# Side-chain changes in a minibinder against a clostridial PqqD family protein

An arginine on a β-strand is the most distinctive residue of this site on a PqqD family protein from Clostridia. In the starting design, an 84-residue minibinder, a short strand paired with its backbone while acidic residues on the first helix met its side chain.

Target sequence: MKLKDTYISHESDGEQVLVDTSCEFSGVIRNNSTSAFIVELLRHDTTLDEIADAMFEKYDAPRDRLRADAEAVIEKLRSVGAIEE

Starting design: NNEEEEITDEDVDEIFDFLVEEAKNGSKFAFNLLRKLLSEMGIEVEEESEEADKKLLKLALKTPRKEWYKVMKKSMKVLYIPVN

The predicted pose of the binder on its target:
Amino acid sequence: MKLKDTYISHESDGEQVLVDTSCEFSGVIRNNSTSAFIVELLRHDTTLDEIADAMFEKYDAPRDRLRADAEAVIEKLRSVGAIEE
Amino acid sequence: NNEEEEITDEDVDEIFDFLVEEAKNGSKFAFNLLRKLLSEMGIEVEEESEEADKKLLKLALKTPRKEWYKVMKKSMKVLYIPVN
């Protein structure tokens, strides 16, 4: 799975804004630094487990919590059609 | 349970400045969105070409900011993706 290439990102002070330039979503997505980390991993084809492993290396939190957080972010992105399977 | 929120004037300013900078750097995606938004304002825009893109950017910068507030608030929403 990966983020659609029509999403362009702007980052400032640890926040991220994704803009859907195809206008299918007709909006913007605002991410905190943790969600932005997940989104940057999604720029290339990847899996939930690979994302969880990368988060576990970066964050001092239980892996099962990090995996659940990543899954929630991915599902929200899917809900607006931002994910390519 | 809808997490979509209305876009603010501050959000429009941020998005517009970002689109202009990306267009200056040659992003076709940014030009296409700017073109679509101008068309939604009722402004006649030329089809994509190198000359049309330069004119498009000039037109976008000349368009009053209040028109960008109006079109983006009508056309765009903000989705927050919190991670706790």

All structures and effects described here were computed, and real binding may differ. Each step was made on the working design, the best so far, and compared with it.

## The helices and the paired strand

The first step combined L33R and S75A. Binder Leu33, in the second helix, had grazed target Val19, Thr21 and Cys23, and Ser75, in the fourth, had grazed target Ser26. The variant was predicted to bind worse and was dropped. It could not be placed reliably on the target, leaving the cause unknown.

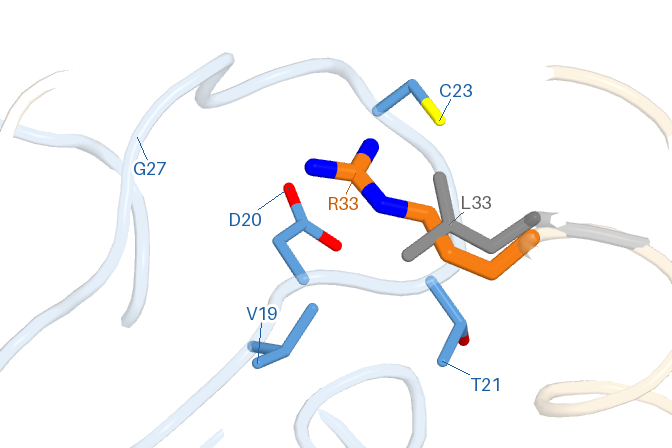
L33R near target Val19, Thr21 and Cys23, with the old side chain gray, the new one orange and target residues blue. Dashes in these pictures mark polar contacts in a single prediction; a bond that most other predictions lack is treated as absent in the text.

L33A came next, with K77R in the binder's strand, where Lys77 had formed backbone hydrogen bonds with target Ser26 and Val28. Predicted binding was essentially unchanged, and neither was kept. Ala33 touched target Thr21, and Arg77 retained the Val28 bond, which needs no particular side chain.

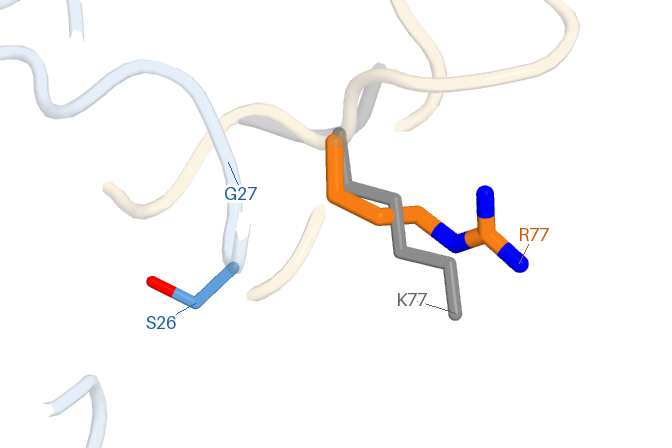
K77R beside target Ser26 and Gly27.

E14K was paired with V83L. Binder Glu14, in the first helix, had touched target His10 and formed a salt bridge with Arg30. Val83, in the terminal loop, had contacted target Thr34, Asp69 and Val73 and hydrogen-bonded to Asn32 through its backbone. Modeling suggested a loss of affinity, and the pair was dropped. No dependable complex emerged, but charge reversal beside Arg30 was a plausible cause.

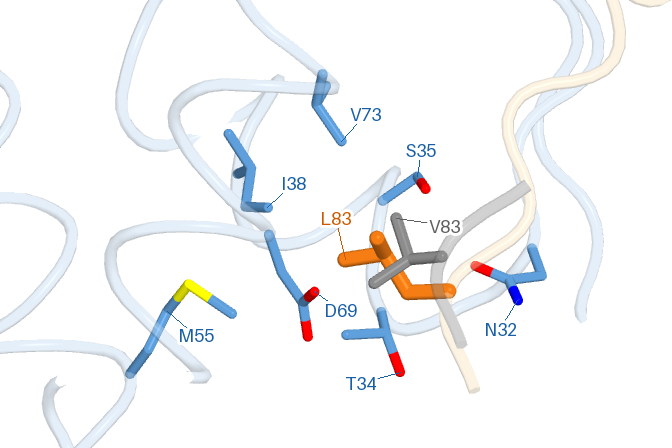
V83L near target Asn32, Thr34, Asp69 and Val73.

K36R replaced a second-helix lysine that lay against target Cys23. Expected affinity stayed level, and the change was not kept. Arginine, similarly long and positive, made the same contact.

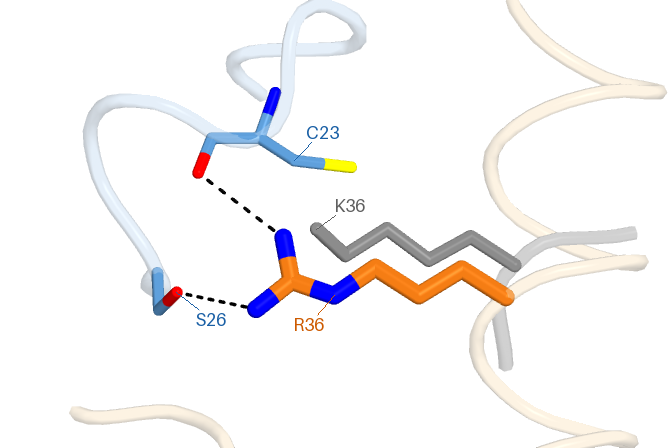
K36R beside target Cys23 and Ser26.

I15M and Y80L replaced a first-helix isoleucine touching target Val28 and a strand tyrosine lying against target Arg30. The variant was predicted to bind less avidly and was set aside. Its position on the target was uncertain, so neither change could be singled out.

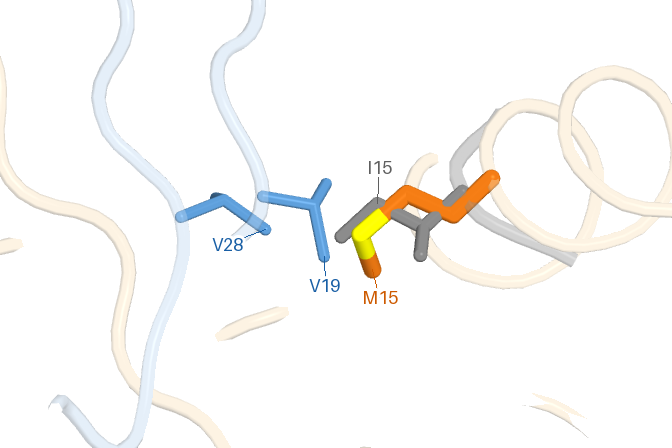
I15M near target Val19 and Val28.

E10K altered a first-helix glutamate with no consistent target contact. The modeled complex was about equally stable, and Glu10 stayed. Lys10 formed a salt bridge with target Asp13, but binder Glu14 also came near that aspartate, perhaps offsetting the attraction.

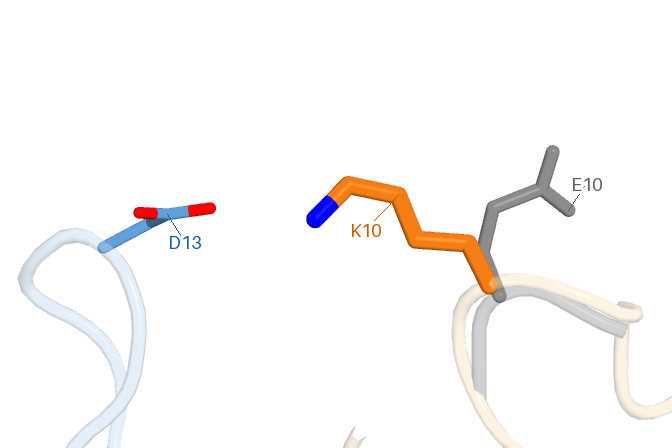
E10K beside target Asp13.

## The C-terminal end

V83L was then made alone, at the valine touching target Thr34, Asp69 and Val73. The variant was predicted to bind about as well and was not kept. Leucine preserved the backbone bond to Asn32 and traded Asp69 for Ser35. This tolerance implicated E14K in the earlier paired loss.

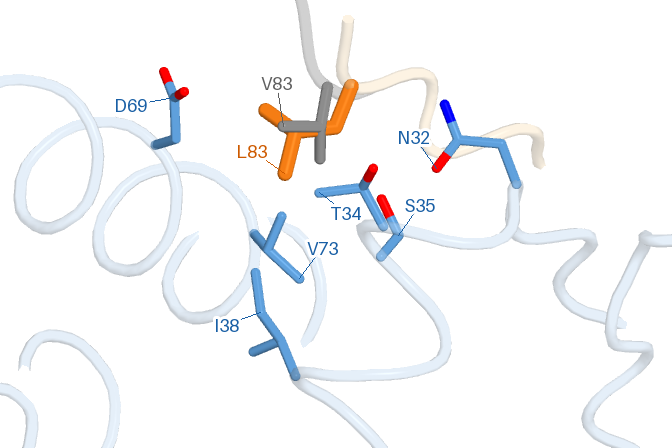
V83L among target Asn32, Thr34, Ser35 and Val73.

I81V shortened a strand residue nestled among target Ile29, Val73, Lys76 and Leu77, with backbone bonds to Arg30 and Ser35. The effect on computed binding was negligible, and Ile81 stayed. Valine lost the Leu77 contact but kept the rest, apparently enough for this largely hydrophobic pocket.

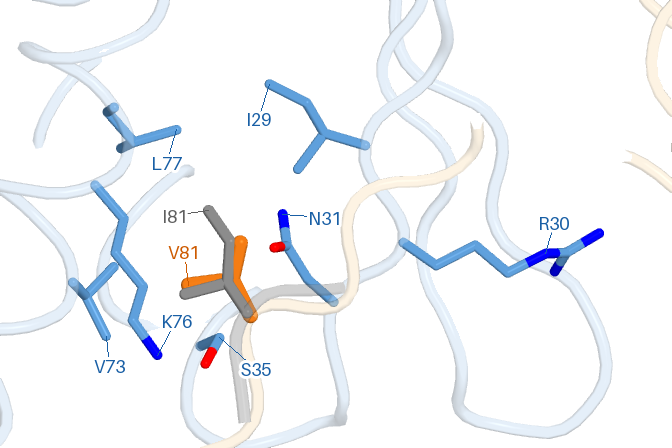
I81V among target Ile29, Val73, Lys76 and Leu77.

P82N replaced a loop proline that had only brushed target Asn32 and Ser35. Modeling suggested a gain in affinity, and the variant became the working design. Asn82 lay against Asn32 and hydrogen-bonded to its backbone, while the binder backbone gained bonds from Ile81 to Asn32 and from Val83 to Ser35. Removing the rigid proline ring probably let the chain settle against the target.

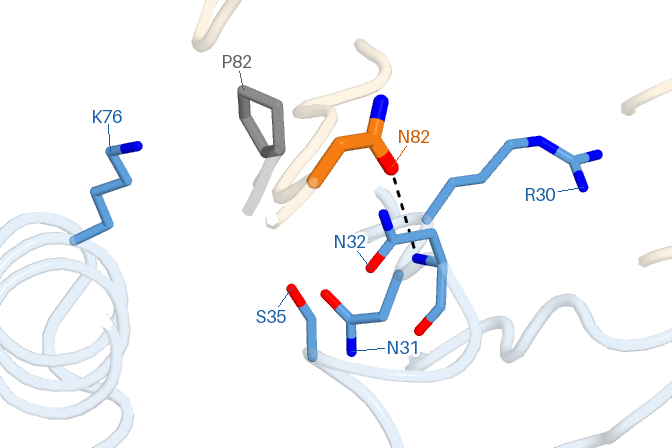
P82N beside target Asn32 and Ser35.

## The second helix and the strand

F29N was combined with K77R. Binder Phe29, in the second helix, had touched target Thr6 and Thr21, and Lys77 had paired with the backbone of Ser26 and Val28. Expected affinity rose, and both changes were carried forward. Asn29 kept the Thr21 contact and Arg77 kept both bonds. A polar side chain may suit these threonine surroundings, but neither change was tested alone.

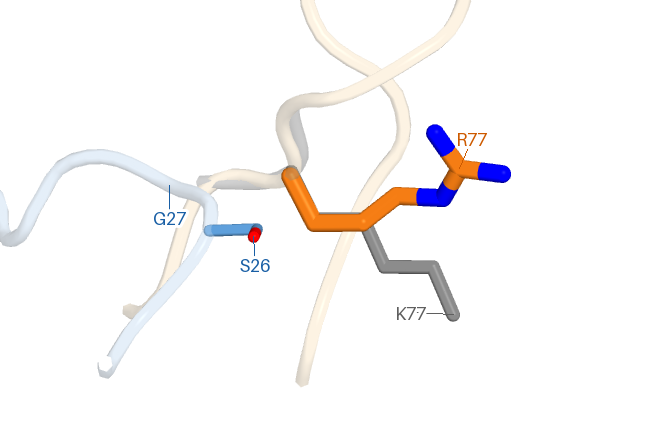
K77R near target Ser26 and Gly27.

K36R and Y80T altered the binder's contacts with target Cys23 and Arg30, respectively. The variant was predicted to bind less avidly and was dropped. Arg36 still touched Cys23, whereas Thr80 scarcely reached Arg30. Since K36R alone had been neutral, the shortened side chain at 80 was the likelier cause.

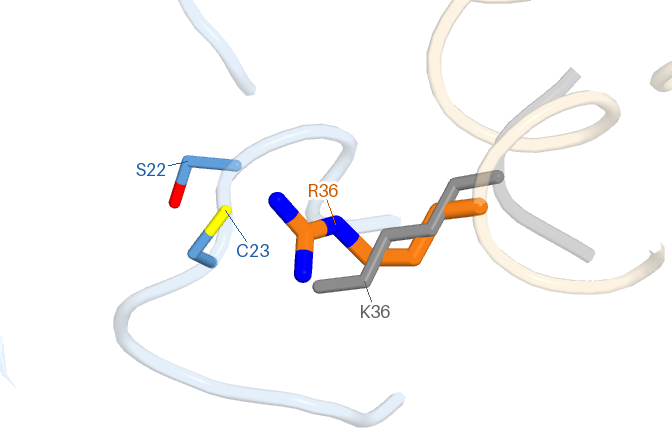
K36R beside target Ser22 and Cys23.

V78S changed a strand valine resting against target Val28 and Arg30. The modeled complex was less stable, and Val78 stayed. Serine only skimmed both residues, and a new hydrogen bond from binder Glu14 to target Ser12 apparently could not replace the lost nonpolar contact.

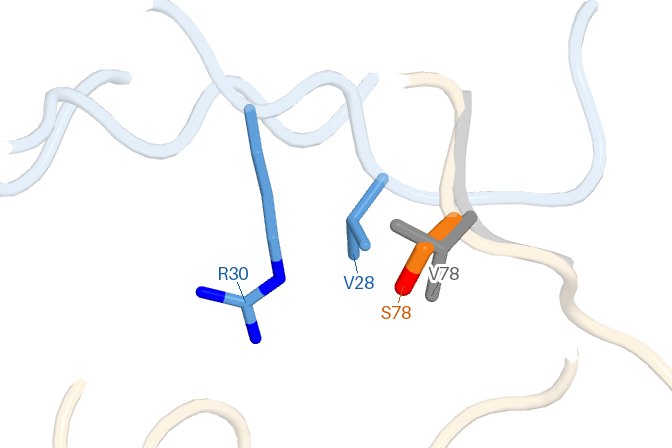
V78S beside target Val28 and Arg30.

## Around target Arg30 and His10

E14K returned with E22N, both in the first helix. Binder Glu14 had touched target His10 and bridged to Arg30, while Glu22 had grazed Ile8. The variant was predicted to bind worse and was dropped. Lys14 put a positive charge beside Arg30, Asn22 made no lasting contact, and binder Phe18 lost target Val19. Replacing attraction with repulsion was the likeliest explanation, although the changes were not separated.

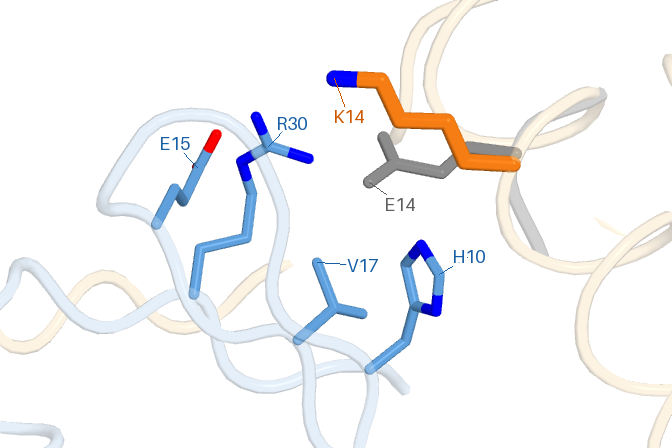
E14K near target His10, Glu15 and Arg30.

Y80R and V83T replaced the tyrosine against target Arg30 and the valine touching target Thr34 and Asp69. Predicted binding hardly moved, and neither was kept. Arg80 still lay along Arg30, and its salt bridge with target Glu15 may have balanced the like charges. Thr83 touched Thr34, Ser35 and Val73, with backbone bonds to Asn32 and Ser35.

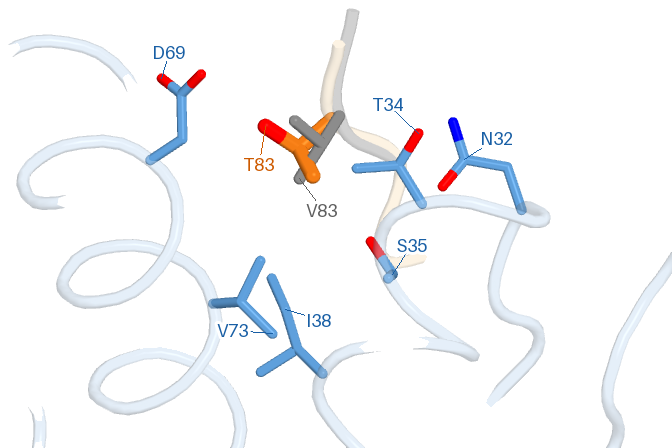
V83T among target Asn32, Thr34, Ser35 and Val73.

I15T was combined with K36R, at the binder residues touching target Val28 and Cys23. Modeling suggested higher affinity, and both entered the working design. Thr15 only brushed target Val19 and Val28, and Arg36 kept Cys23. Binder Glu14 gained a hydrogen bond to target Ser12 but lost its His10 contact. These shifts did not clearly explain the gain, and I15T was not tested alone.

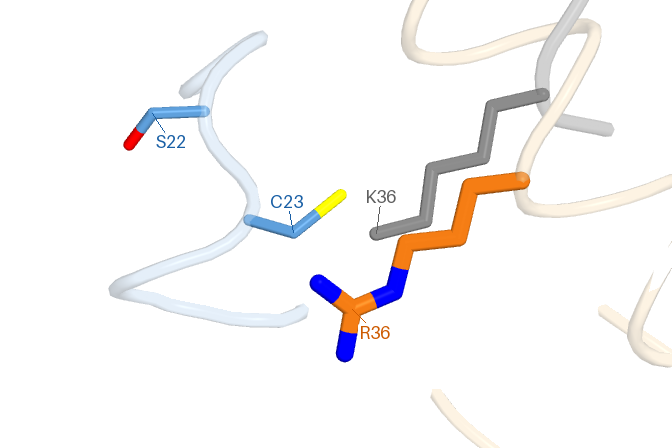
K36R near target Ser22 and Cys23.

E5R changed a glutamate in the N-terminal loop that had no regular target contact. Expected affinity increased, and the change was kept. Arg5 sat near the like charge of target Arg30, and binder Leu79 gained contact with target Phe25. The contacts offered no convincing reason for the improvement.

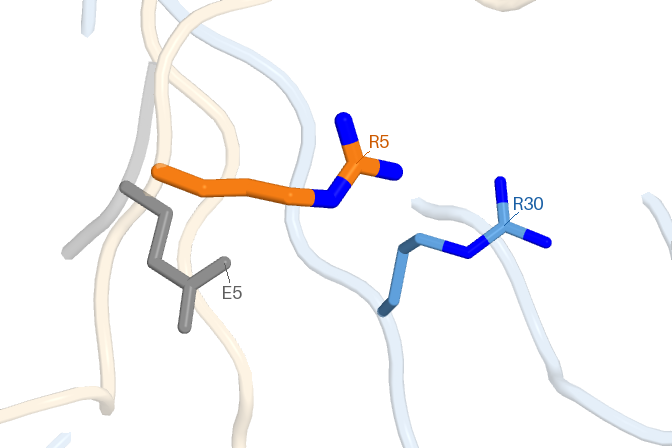
E5R near target Arg30.

E14I replaced the glutamate that now touched target His10, hydrogen-bonded to Ser12 and bridged to Arg30. The variant was predicted to bind far less avidly and was rejected. Isoleucine made only glancing contact with target Val17 and Arg30, and binder Leu79 lost Phe25. Together with the lysine variants, this suggested that the position needs its carboxylate.

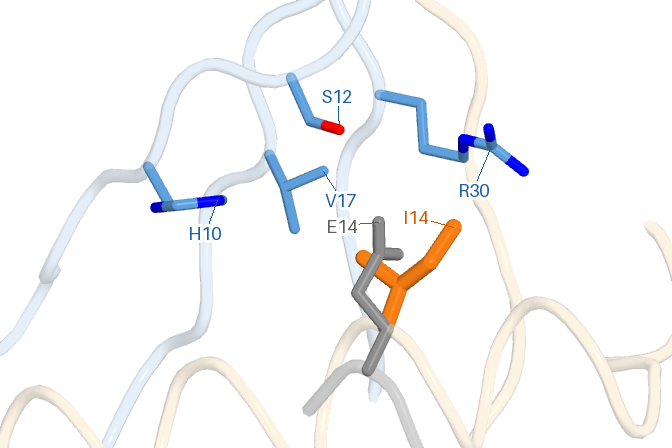
E14I among target His10, Ser12, Val17 and Arg30.

T15E replaced the threonine that brushed target Val19 and Val28. The modeled complex was about as stable, and Thr15 stayed. The new glutamate hydrogen-bonded to target His10 and touched Val28, and binder Arg36 bonded to the backbone of target Ser22. Binder Phe18 lost target Val19, however, perhaps canceling these gains.

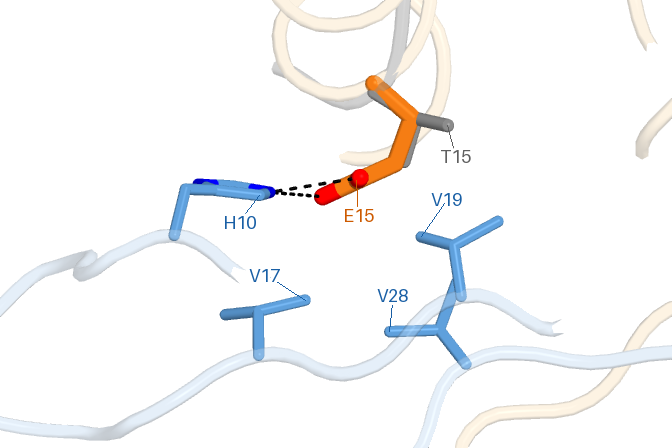
T15E near target His10, Val19 and Val28.

## The whole interface

The best design carried E5R, I15T, F29N, K36R, K77R and P82N. It was predicted to bind far better than the starting design, through a confidently modeled interface.

Final design: NNEEREITDEDVDETFDFLVEEAKNGSKNAFNLLRRLLSEMGIEVEEESEEADKKLLKLALKTPRKEWYKVMKKSMRVLYINVN

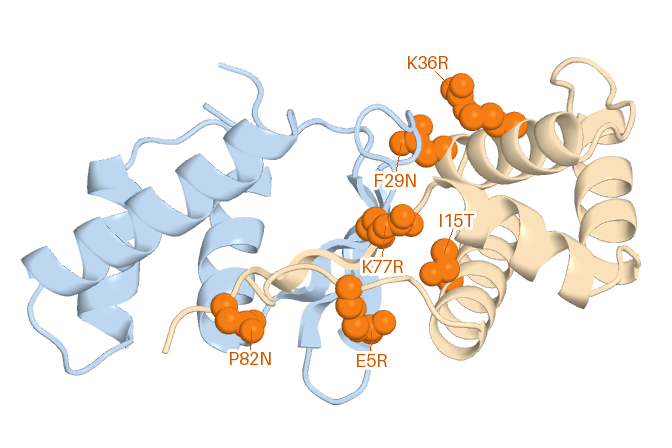
The final complex, with the target pale blue, the binder pale orange and side chains that differ from the start as orange spheres.

The predictions favored a binder strand at positions 77 to 81 paired with the target backbone from Ser26 to Arg30. Along it, they favored nonpolar valine at 78, a side chain long enough to lie against Arg30 at 80, and isoleucine or valine at 81, facing target Ile29 and Val73. Beyond the strand, asparagine at 82 was preferred to proline for bonding to target Asn32, while 83 tolerated valine, leucine or threonine.

On the helices, the clearest preference was for glutamate at 14, facing target Arg30, His10 and Ser12. Positions 15 and 29 accepted polar residues, and 36 took lysine or arginine. Binder Phe18, against target Ile8, Ser9, His10 and Val19, and Leu79, against target Phe25 and Ile29, supplied further contact but were never varied. Arginine at 5 was favored without a clear explanation. The predictions argued most strongly against losing the acid at 14, and also against small polar residues at 78 and probably 80.